# A nanobody against nuclear transport factor 2

The starting design is a nanobody that rests two of its binding loops, CDR2 and CDR3, against nuclear transport factor 2 from Cyanophyceae.

Target: MTTTTYQTPILPDLTVPVVMGYFRSLNAGDCPQTAQYFAPYGELHPPFQGGIVGVEAIEAYLEAEAQSLTCFPEQATVQTAGDGCQLVQVRGHVKTPHFSVPVAWTFNLNSQSQIERVEIRLLASPEQLLELQQFG

Starting binder: EVQLVESGGGVVQPGGSLRLSCAASGFTLSNSVLYWYRQAAGIERELIATIWSPDYIAYVDSVKGRFTISRDNSENTMYLQMNSLRAEDTGLYYCARATSVFSPRKYWGQGTLVTVSS

Structure prediction before any mutation:
Amino acid sequence: MTTTTYQTPILPDLTVPVVMGYFRSLNAGDCPQTAQYFAPYGELHPPFQGGIVGVEAIEAYLEAEAQSLTCFPEQATVQTAGDGCQLVQVRGHVKTPHFSVPVAWTFNLNSQSQIERVEIRLLASPEQLLELQQFG
Amino acid sequence: EVQLVESGGGVVQPGGSLRLSCAASGFTLSNSVLYWYRQAAGIERELIATIWSPDYIAYVDSVKGRFTISRDNSENTMYLQMNSLRAEDTGLYYCARATSVFSPRKYWGQGTLVTVSS
Repeated sequence: MTTTTYQTPILPDLTVPVVMGYFRSLNAGDCPQTAQYFAPYGELHPPFQGGIVGVEAIEAYLEAEAQSLTCFPEQATVQTAGDGCQLVQVRGHVKTPHFSVPVAWTFNLNSQSQIERVEIRLLASPEQLLELQQFG
Repeated sequence: EVQLVESGGGVVQPGGSLRLSCAASGFTLSNSVLYWYRQAAGIERELIATIWSPDYIAYVDSVKGRFTISRDNSENTMYLQMNSLRAEDTGLYYCARATSVFSPRKYWGQGTLVTVSS
């Protein structure tokens, strides 16, 4: 049986346009567009690193570090606050030329649907990650 | 300029110990994804240990329990403590750095030679 056949963003019944746009532009290698989904002082938090703050810094980071990876969001949950801010939790995996790893994204969206913060977490043990890197 | 310089290699008898150092310049180790690799003659480099955060350290089975990776952020230096050394541990030892787990590029030191022989 197939597990996940989708190469595109979040399932339709959990659609959040800015999050879908983020994954679509990132997977297309469009780093300027990907950075534009962030609020002016929005934050990108890659695994095991300090946060990258601001649209220009995020664009530069994506140009340098994210060009060889493809994100496969598979499941999402959305919580919406009374003021319209949203918490979107996505699970899926990331594929590079050398390995694939399960990942969780946590998006904090402001009331204007801009990304205030996205935190990226690997869903693998240290031993699993080392094993994945041995062939890279 | 980003540089990694390994030191501490040498000749040691089986069962002995060595501590390797990896001194970094041009960047801060505390925000880096760090690795130790080794290369025996005629073999591809093999990843032997990682330290990605204080709570995210892993070793391959062949060195687990004998080698300990650590990082001293005040000295901007990573270490590999190697105990109970065996002849098959002989090789060039390299440290490596990536700016993220997903980075396509690693920055390498030039290596330090470890020879385990009677």

Numbering runs sequentially along each chain, without an antibody scheme. In CDR2, W52 and Y56 lie against target F48 and the helix beginning at P126. In CDR3, F102 reaches a hydrophobic patch around target L69, V94 and L122.

All structures and outcomes here are computed from models of the interface, not measured. Each step makes replacements in the best design so far, and they carry forward only if the prediction improves.

## CDR2 and CDR3

What happens with A to W at position 58 and T to L at position 99?

Prediction: Computed binding goes up. In CDR2, W58 keeps alanine's contact with target L130 but loses P126. In CDR3, L99 retains a backbone hydrogen bond to target Q49 and trades threonine's bond to E65 for packing against A64 and E65. Either replacement could be responsible, and both carry forward.

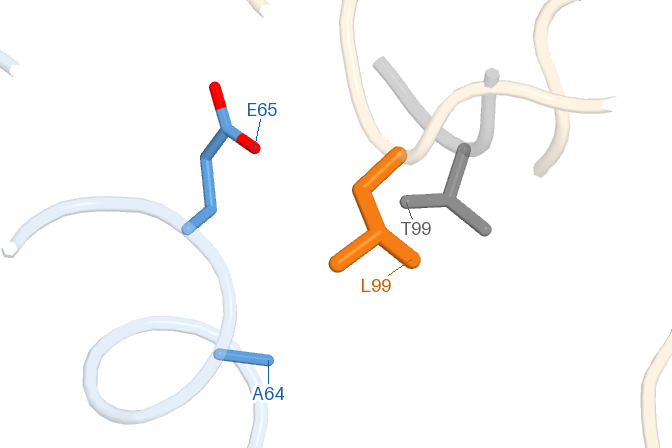
T to L at position 99 beside target A64 and E65, with the old side chain gray, the new one orange and the target blue. These views use one predicted model apiece and draw its polar contacts as dashes; the discussion ignores those that don't recur across predictions.

What about W to Y at position 52, W to A at position 58 and F to W at position 102?

Prediction: This is expected to be a stronger binder. The pose shifts, and Y52 adds hydrogen bonds to target Q133 and the L130 backbone. A58 fits against target P126, E127 and L130. W102 stays in the hydrophobic patch, now reaching target I120 and L122 and bonding to Y61. Rings that both pack and hydrogen-bond may suit these sites. All three replacements enter the best design so far.

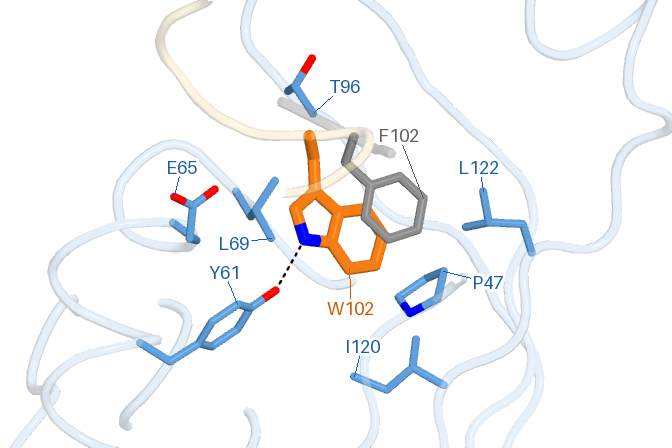
F to W at position 102 among target Y61, L69, I120 and L122.

How do S to Y at position 53, S to F at position 100 and S to G at position 103 fare?

Prediction: Computed binding falls sharply. Y53 in CDR2 adds contact with target Q49. Both CDR3 serines lose their hydrogen bonds to target E65, and the F100 ring lies against it instead, probably a poor exchange for a carboxylate.

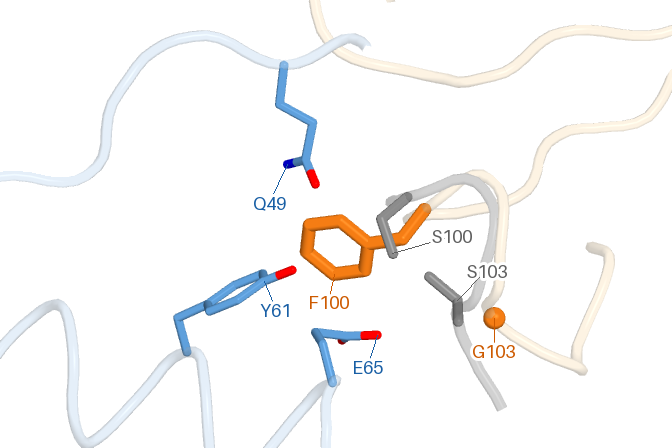
S to F at position 100 and S to G at position 103, near target Q49, Y61 and E65.

What follows from Y to F at position 52, V to I at position 101 and W to F at position 102?

Prediction: The design is less likely to bind, by the model. I101 trades target F48 for F99. Both phenylalanines still pack but cannot make the side-chain hydrogen bonds of binder Y52 and W102, suggesting those polar groups matter.

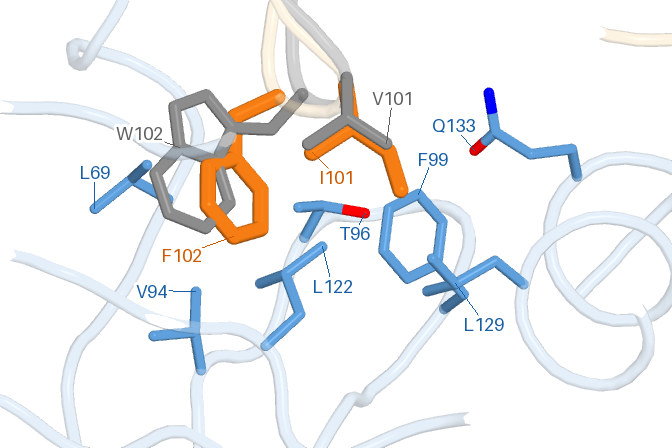
W to F at position 102 and V to I at position 101, near target L69, F99 and L122.

What do L to Y at position 99 and S to R at position 100 do?

Prediction: A much weaker binder is expected. Y99 loses leucine's hold on target Q49 and E65. R100 bonds to the target's A64 backbone in place of E65, and forms no salt bridge despite its charge.

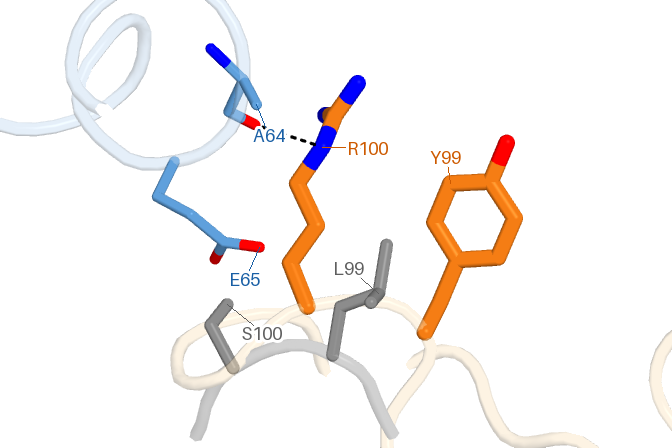
S to R at position 100 and L to Y at position 99 by target A64 and E65, with the old binder overlaid on the new pose.

And Y to F at position 52, S to K at position 100 and P to Y at position 104?

Prediction: Computed binding drops steeply. Lacking a hydroxyl, F52 loses the bonds to target L130 and Q133. K100 touches target E65 without serine's hydrogen bond, while Y104 in CDR3 leaves that glutamate for target H98.

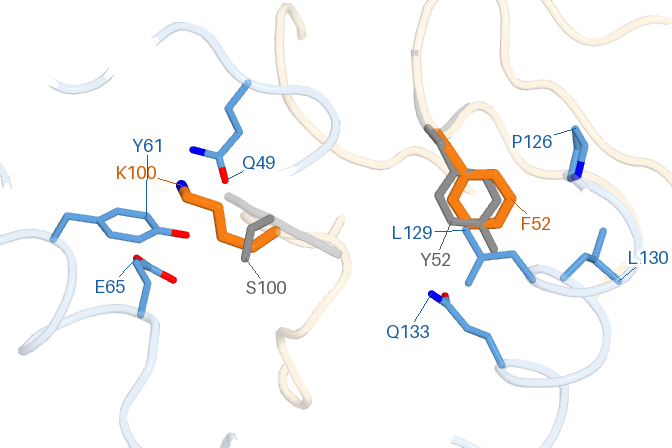
Y to F at position 52 and S to K at position 100, with target E65, L130 and Q133.

What comes of W to T at position 102 and S to N at position 103?

Prediction: Binding becomes less likely in the model. N103 preserves the bond to target E65, but T102 touches only target T96. Threonine is probably too small for the patch that tryptophan covers.

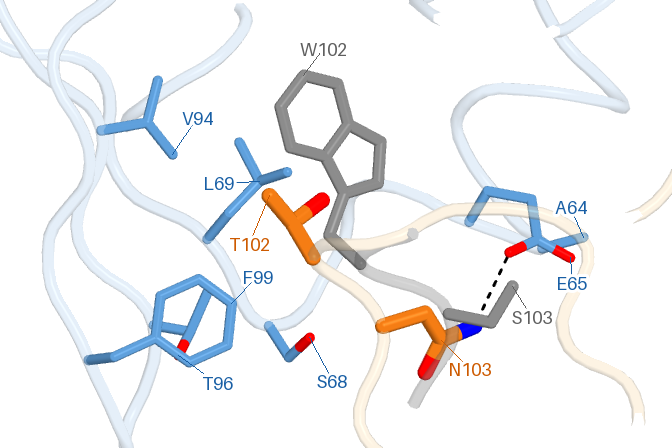
W to T at position 102 and S to N at position 103, near target E65, L69 and T96.

How does the design respond to A to L at position 58 and V to I at position 101?

Prediction: It is expected to bind far more weakly. L58 swaps target E127 for L129, while I101 loses target L129 and its own backbone bond to Q133. The added bulk may disturb the fit along this helix.

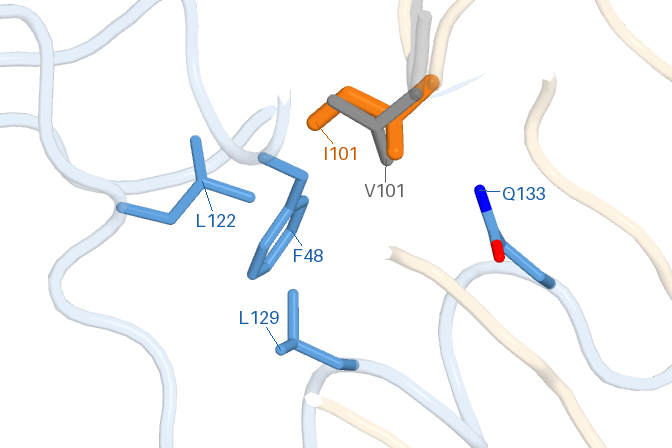
V to I at position 101 among target F48, L122, L129 and Q133.

## CDR1 and its neighbouring loops

What about Y to N at position 35, Y to M at position 56 and A to Y at position 58?

Prediction: The model makes binding much less likely. In CDR1, the shorter N35 scarcely reaches target Q133, tyrosine's hydrogen-bond partner. M56 gives up target F48 and the bond to the A124 backbone, and Y58 loses target P126.

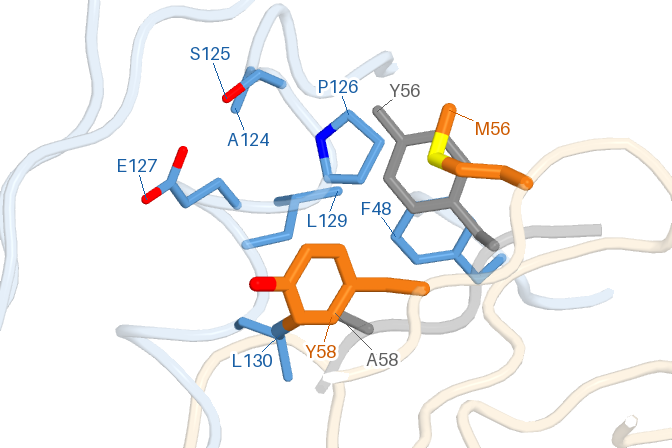
Y to M at position 56 and A to Y at position 58, near target F48, A124 and P126.

What happens with I to L at position 57 and S to K at position 100?

Prediction: Computed binding goes far down. Position 57 in CDR2 only grazes the target either way. K100 lies against target Q49, Y61 and E65 but loses serine's bond to E65, making it the likelier cause, though it is not tested alone.

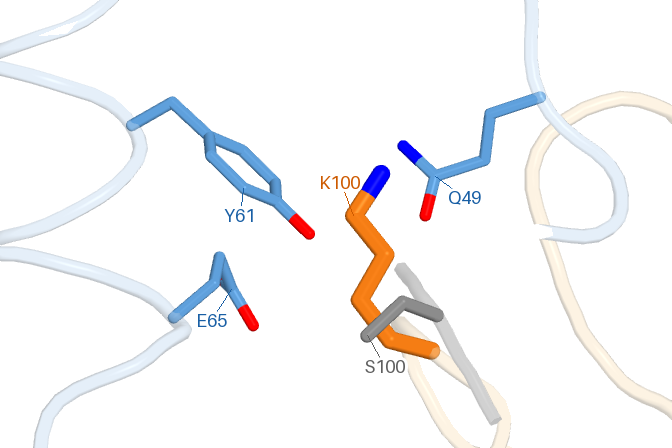
S to K at position 100 beside target Q49, Y61 and E65.

How do Y to R at position 35, Y to D at position 56 and S to F at position 100 fare?

Prediction: A weaker binder is expected. R35 still bonds to target Q133 but no longer packs against it. D56 loses the bond to the target's A124 backbone. F100 gains packing around target Y61 while giving up the bond to E65.

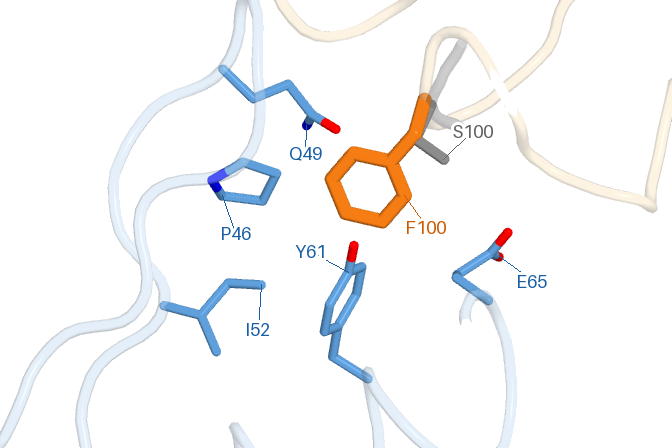
S to F at position 100 among target P46, Q49, Y61 and E65.

What follows from Y to T at position 35, S to F at position 53 and P to R at position 104?

Prediction: This design is far less likely to bind, by the model. T35 loses target Q133, and R104 moves from target E65 to H98. F53 extends from target F48 onto Q49 and G50, apparently without compensating.

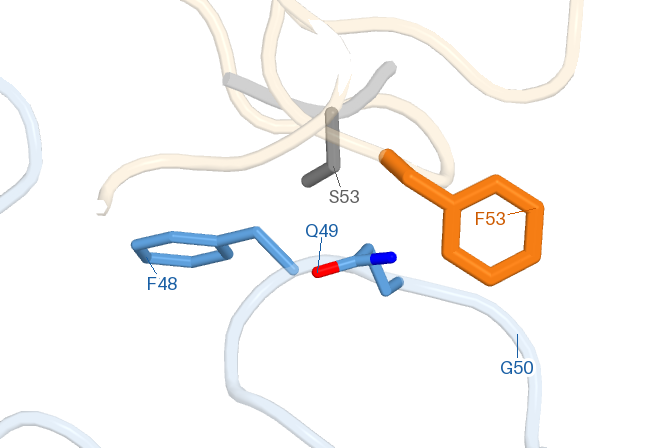
S to F at position 53 beside target F48, Q49 and G50.

## Around the target's helices

What do A to R at position 58 and P to H at position 104 do?

Prediction: Computed binding falls a long way. Beforehand, A58 sits against target P126, E127 and L130, and P104 against target E65. The variant cannot be placed reliably, so its contacts offer no explanation.

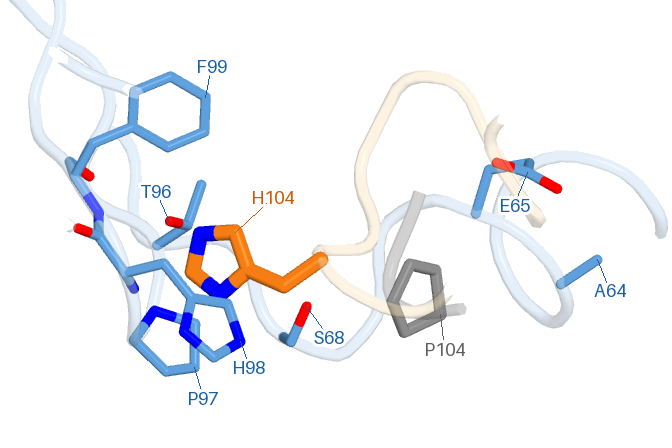
P to H at position 104 near target E65 and H98, with the variant overlaid on the earlier pose.

And Y to S at position 56 with Y to W at position 59?

Prediction: Computed binding goes down. Position 59 in CDR2 stays at the fringe. S56 keeps target F48 but loses S125, P126 and the A124 backbone bond, suggesting that tyrosine's reach is useful here.

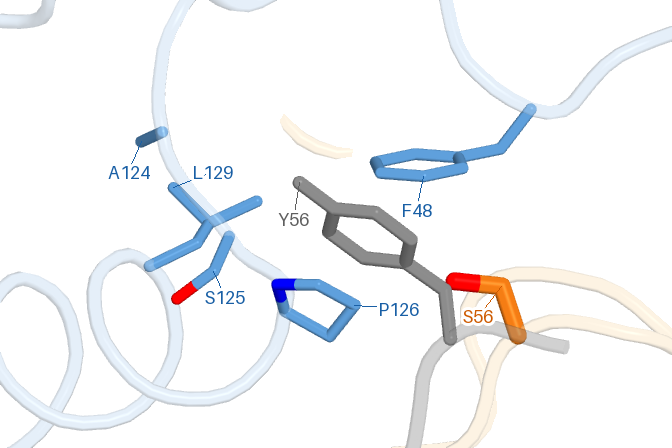
Y to S at position 56 near target F48, A124, S125 and P126.

What comes of Y to L at position 52 and V to F at position 101?

Prediction: The result is expected to be a weaker binder. L52 keeps target F48 and L129 but loses tyrosine's hydrogen bonds. F101 adds packing against target F99 and Q133, yet its backbone no longer bonds to Q133.

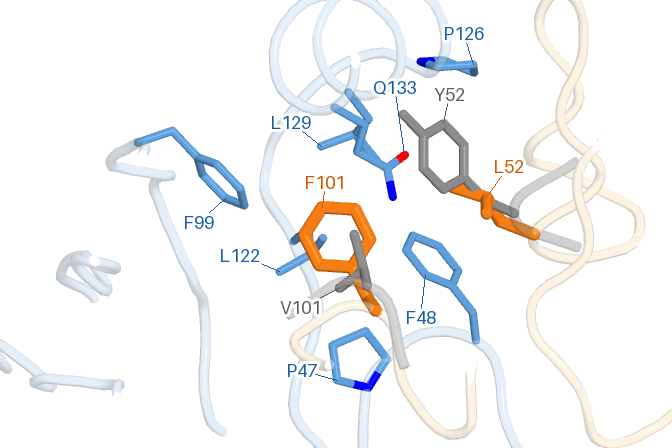
V to F at position 101 and Y to L at position 52, among target F48, F99, L129 and Q133.

What about Y to W at position 52, A to G at position 58 and L to T at position 99?

Prediction: By the model, binding is much less likely. W52 packs without the bonds to target L130 and Q133, and G58, lacking alanine's methyl group, hardly meets that helix. T99 bonds to target E65 instead of packing against it.

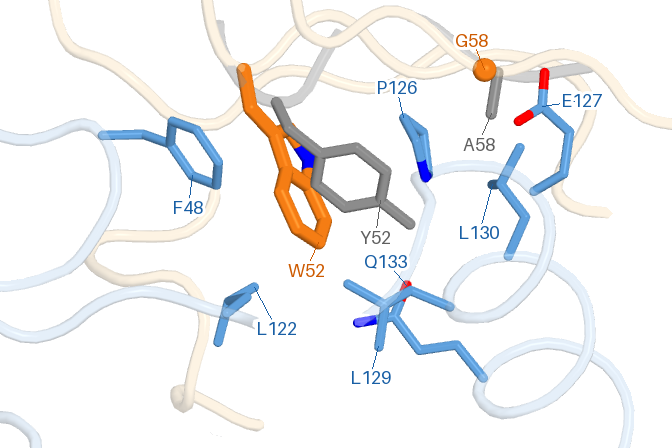
Y to W at position 52 and A to G at position 58, near target F48, P126, L130 and Q133.

How do Y to I at position 52 and S to K at position 100 fare?

Prediction: Computed binding declines steeply. I52 keeps target F48 and L129 but has no hydroxyl to offer Q133. K100 bonds to target Q49 instead of E65, so again the opposite charges form no salt bridge.

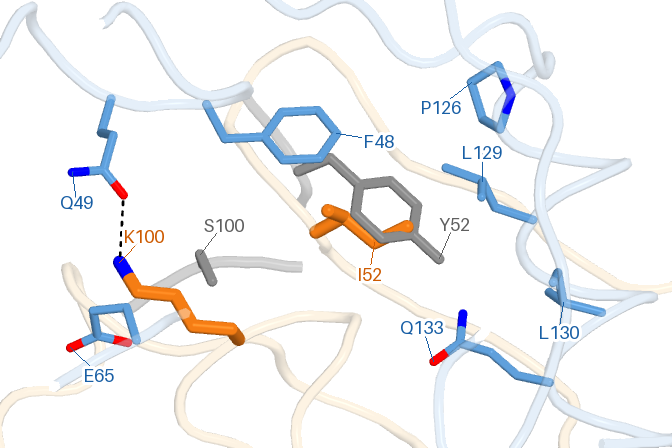
Y to I at position 52 and S to K at position 100, with target F48, Q49, E65 and Q133.

What happens with Y to F at position 35 and L to Y at position 99?

Prediction: Weaker binding is expected. F35 still lies against target Q133 but cannot hydrogen-bond to it. Y99 loses its backbone bond to target Q49 and only brushes E65, perhaps because the ring fits poorly where leucine sits.

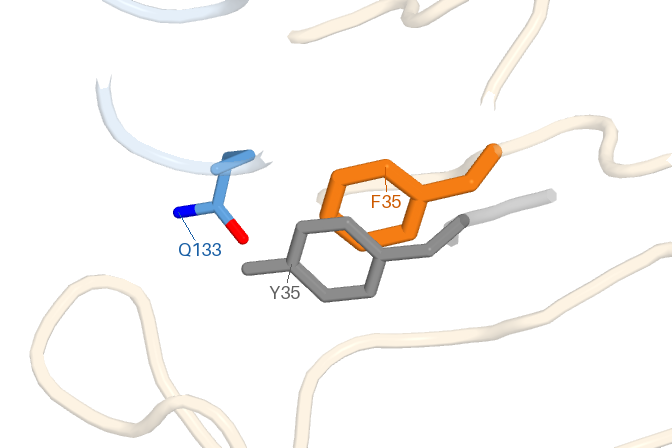
Y to F at position 35 beside target Q133.

## The whole interface

The best design overall comes from the second step and is expected to be a much stronger binder than the start, although its modelled interface is only moderately confident. It carries W to Y at position 52, T to L at position 99 and F to W at position 102.

Final binder: EVQLVESGGGVVQPGGSLRLSCAASGFTLSNSVLYWYRQAAGIERELIATIYSPDYIAYVDSVKGRFTISRDNSENTMYLQMNSLRAEDTGLYYCARALSVWSPRKYWGQGTLVTVSS

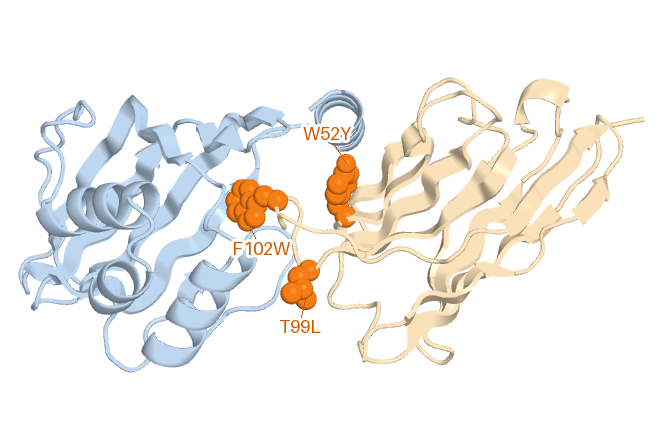
The final complex, with the target pale blue, the binder pale orange and side chains that differ from the start as orange spheres.

The predictions favor aromatic side chains that both pack and hydrogen-bond: Y35 and Y52 at target Q133, Y56 between target F48 and A124, and W102 in the hydrophobic patch beside target Y61. Around these, they favor modest nonpolar residues, with A58 against target P126 and L130, L99 beside target E65, and V101 against target F48 and L122. Small hydrogen-bond donors, as in binder S100 and S103, appear to suit target E65.

They disfavor bulky or positively charged residues at binder position 100, tyrosine at 99, anything larger than valine at 101, and replacing the hydrogen-bonding rings. Because every step combines replacements, these preferences are inferences, but extra packing repeatedly fails to rescue designs that lose hydrogen bonds to target E65 or Q133.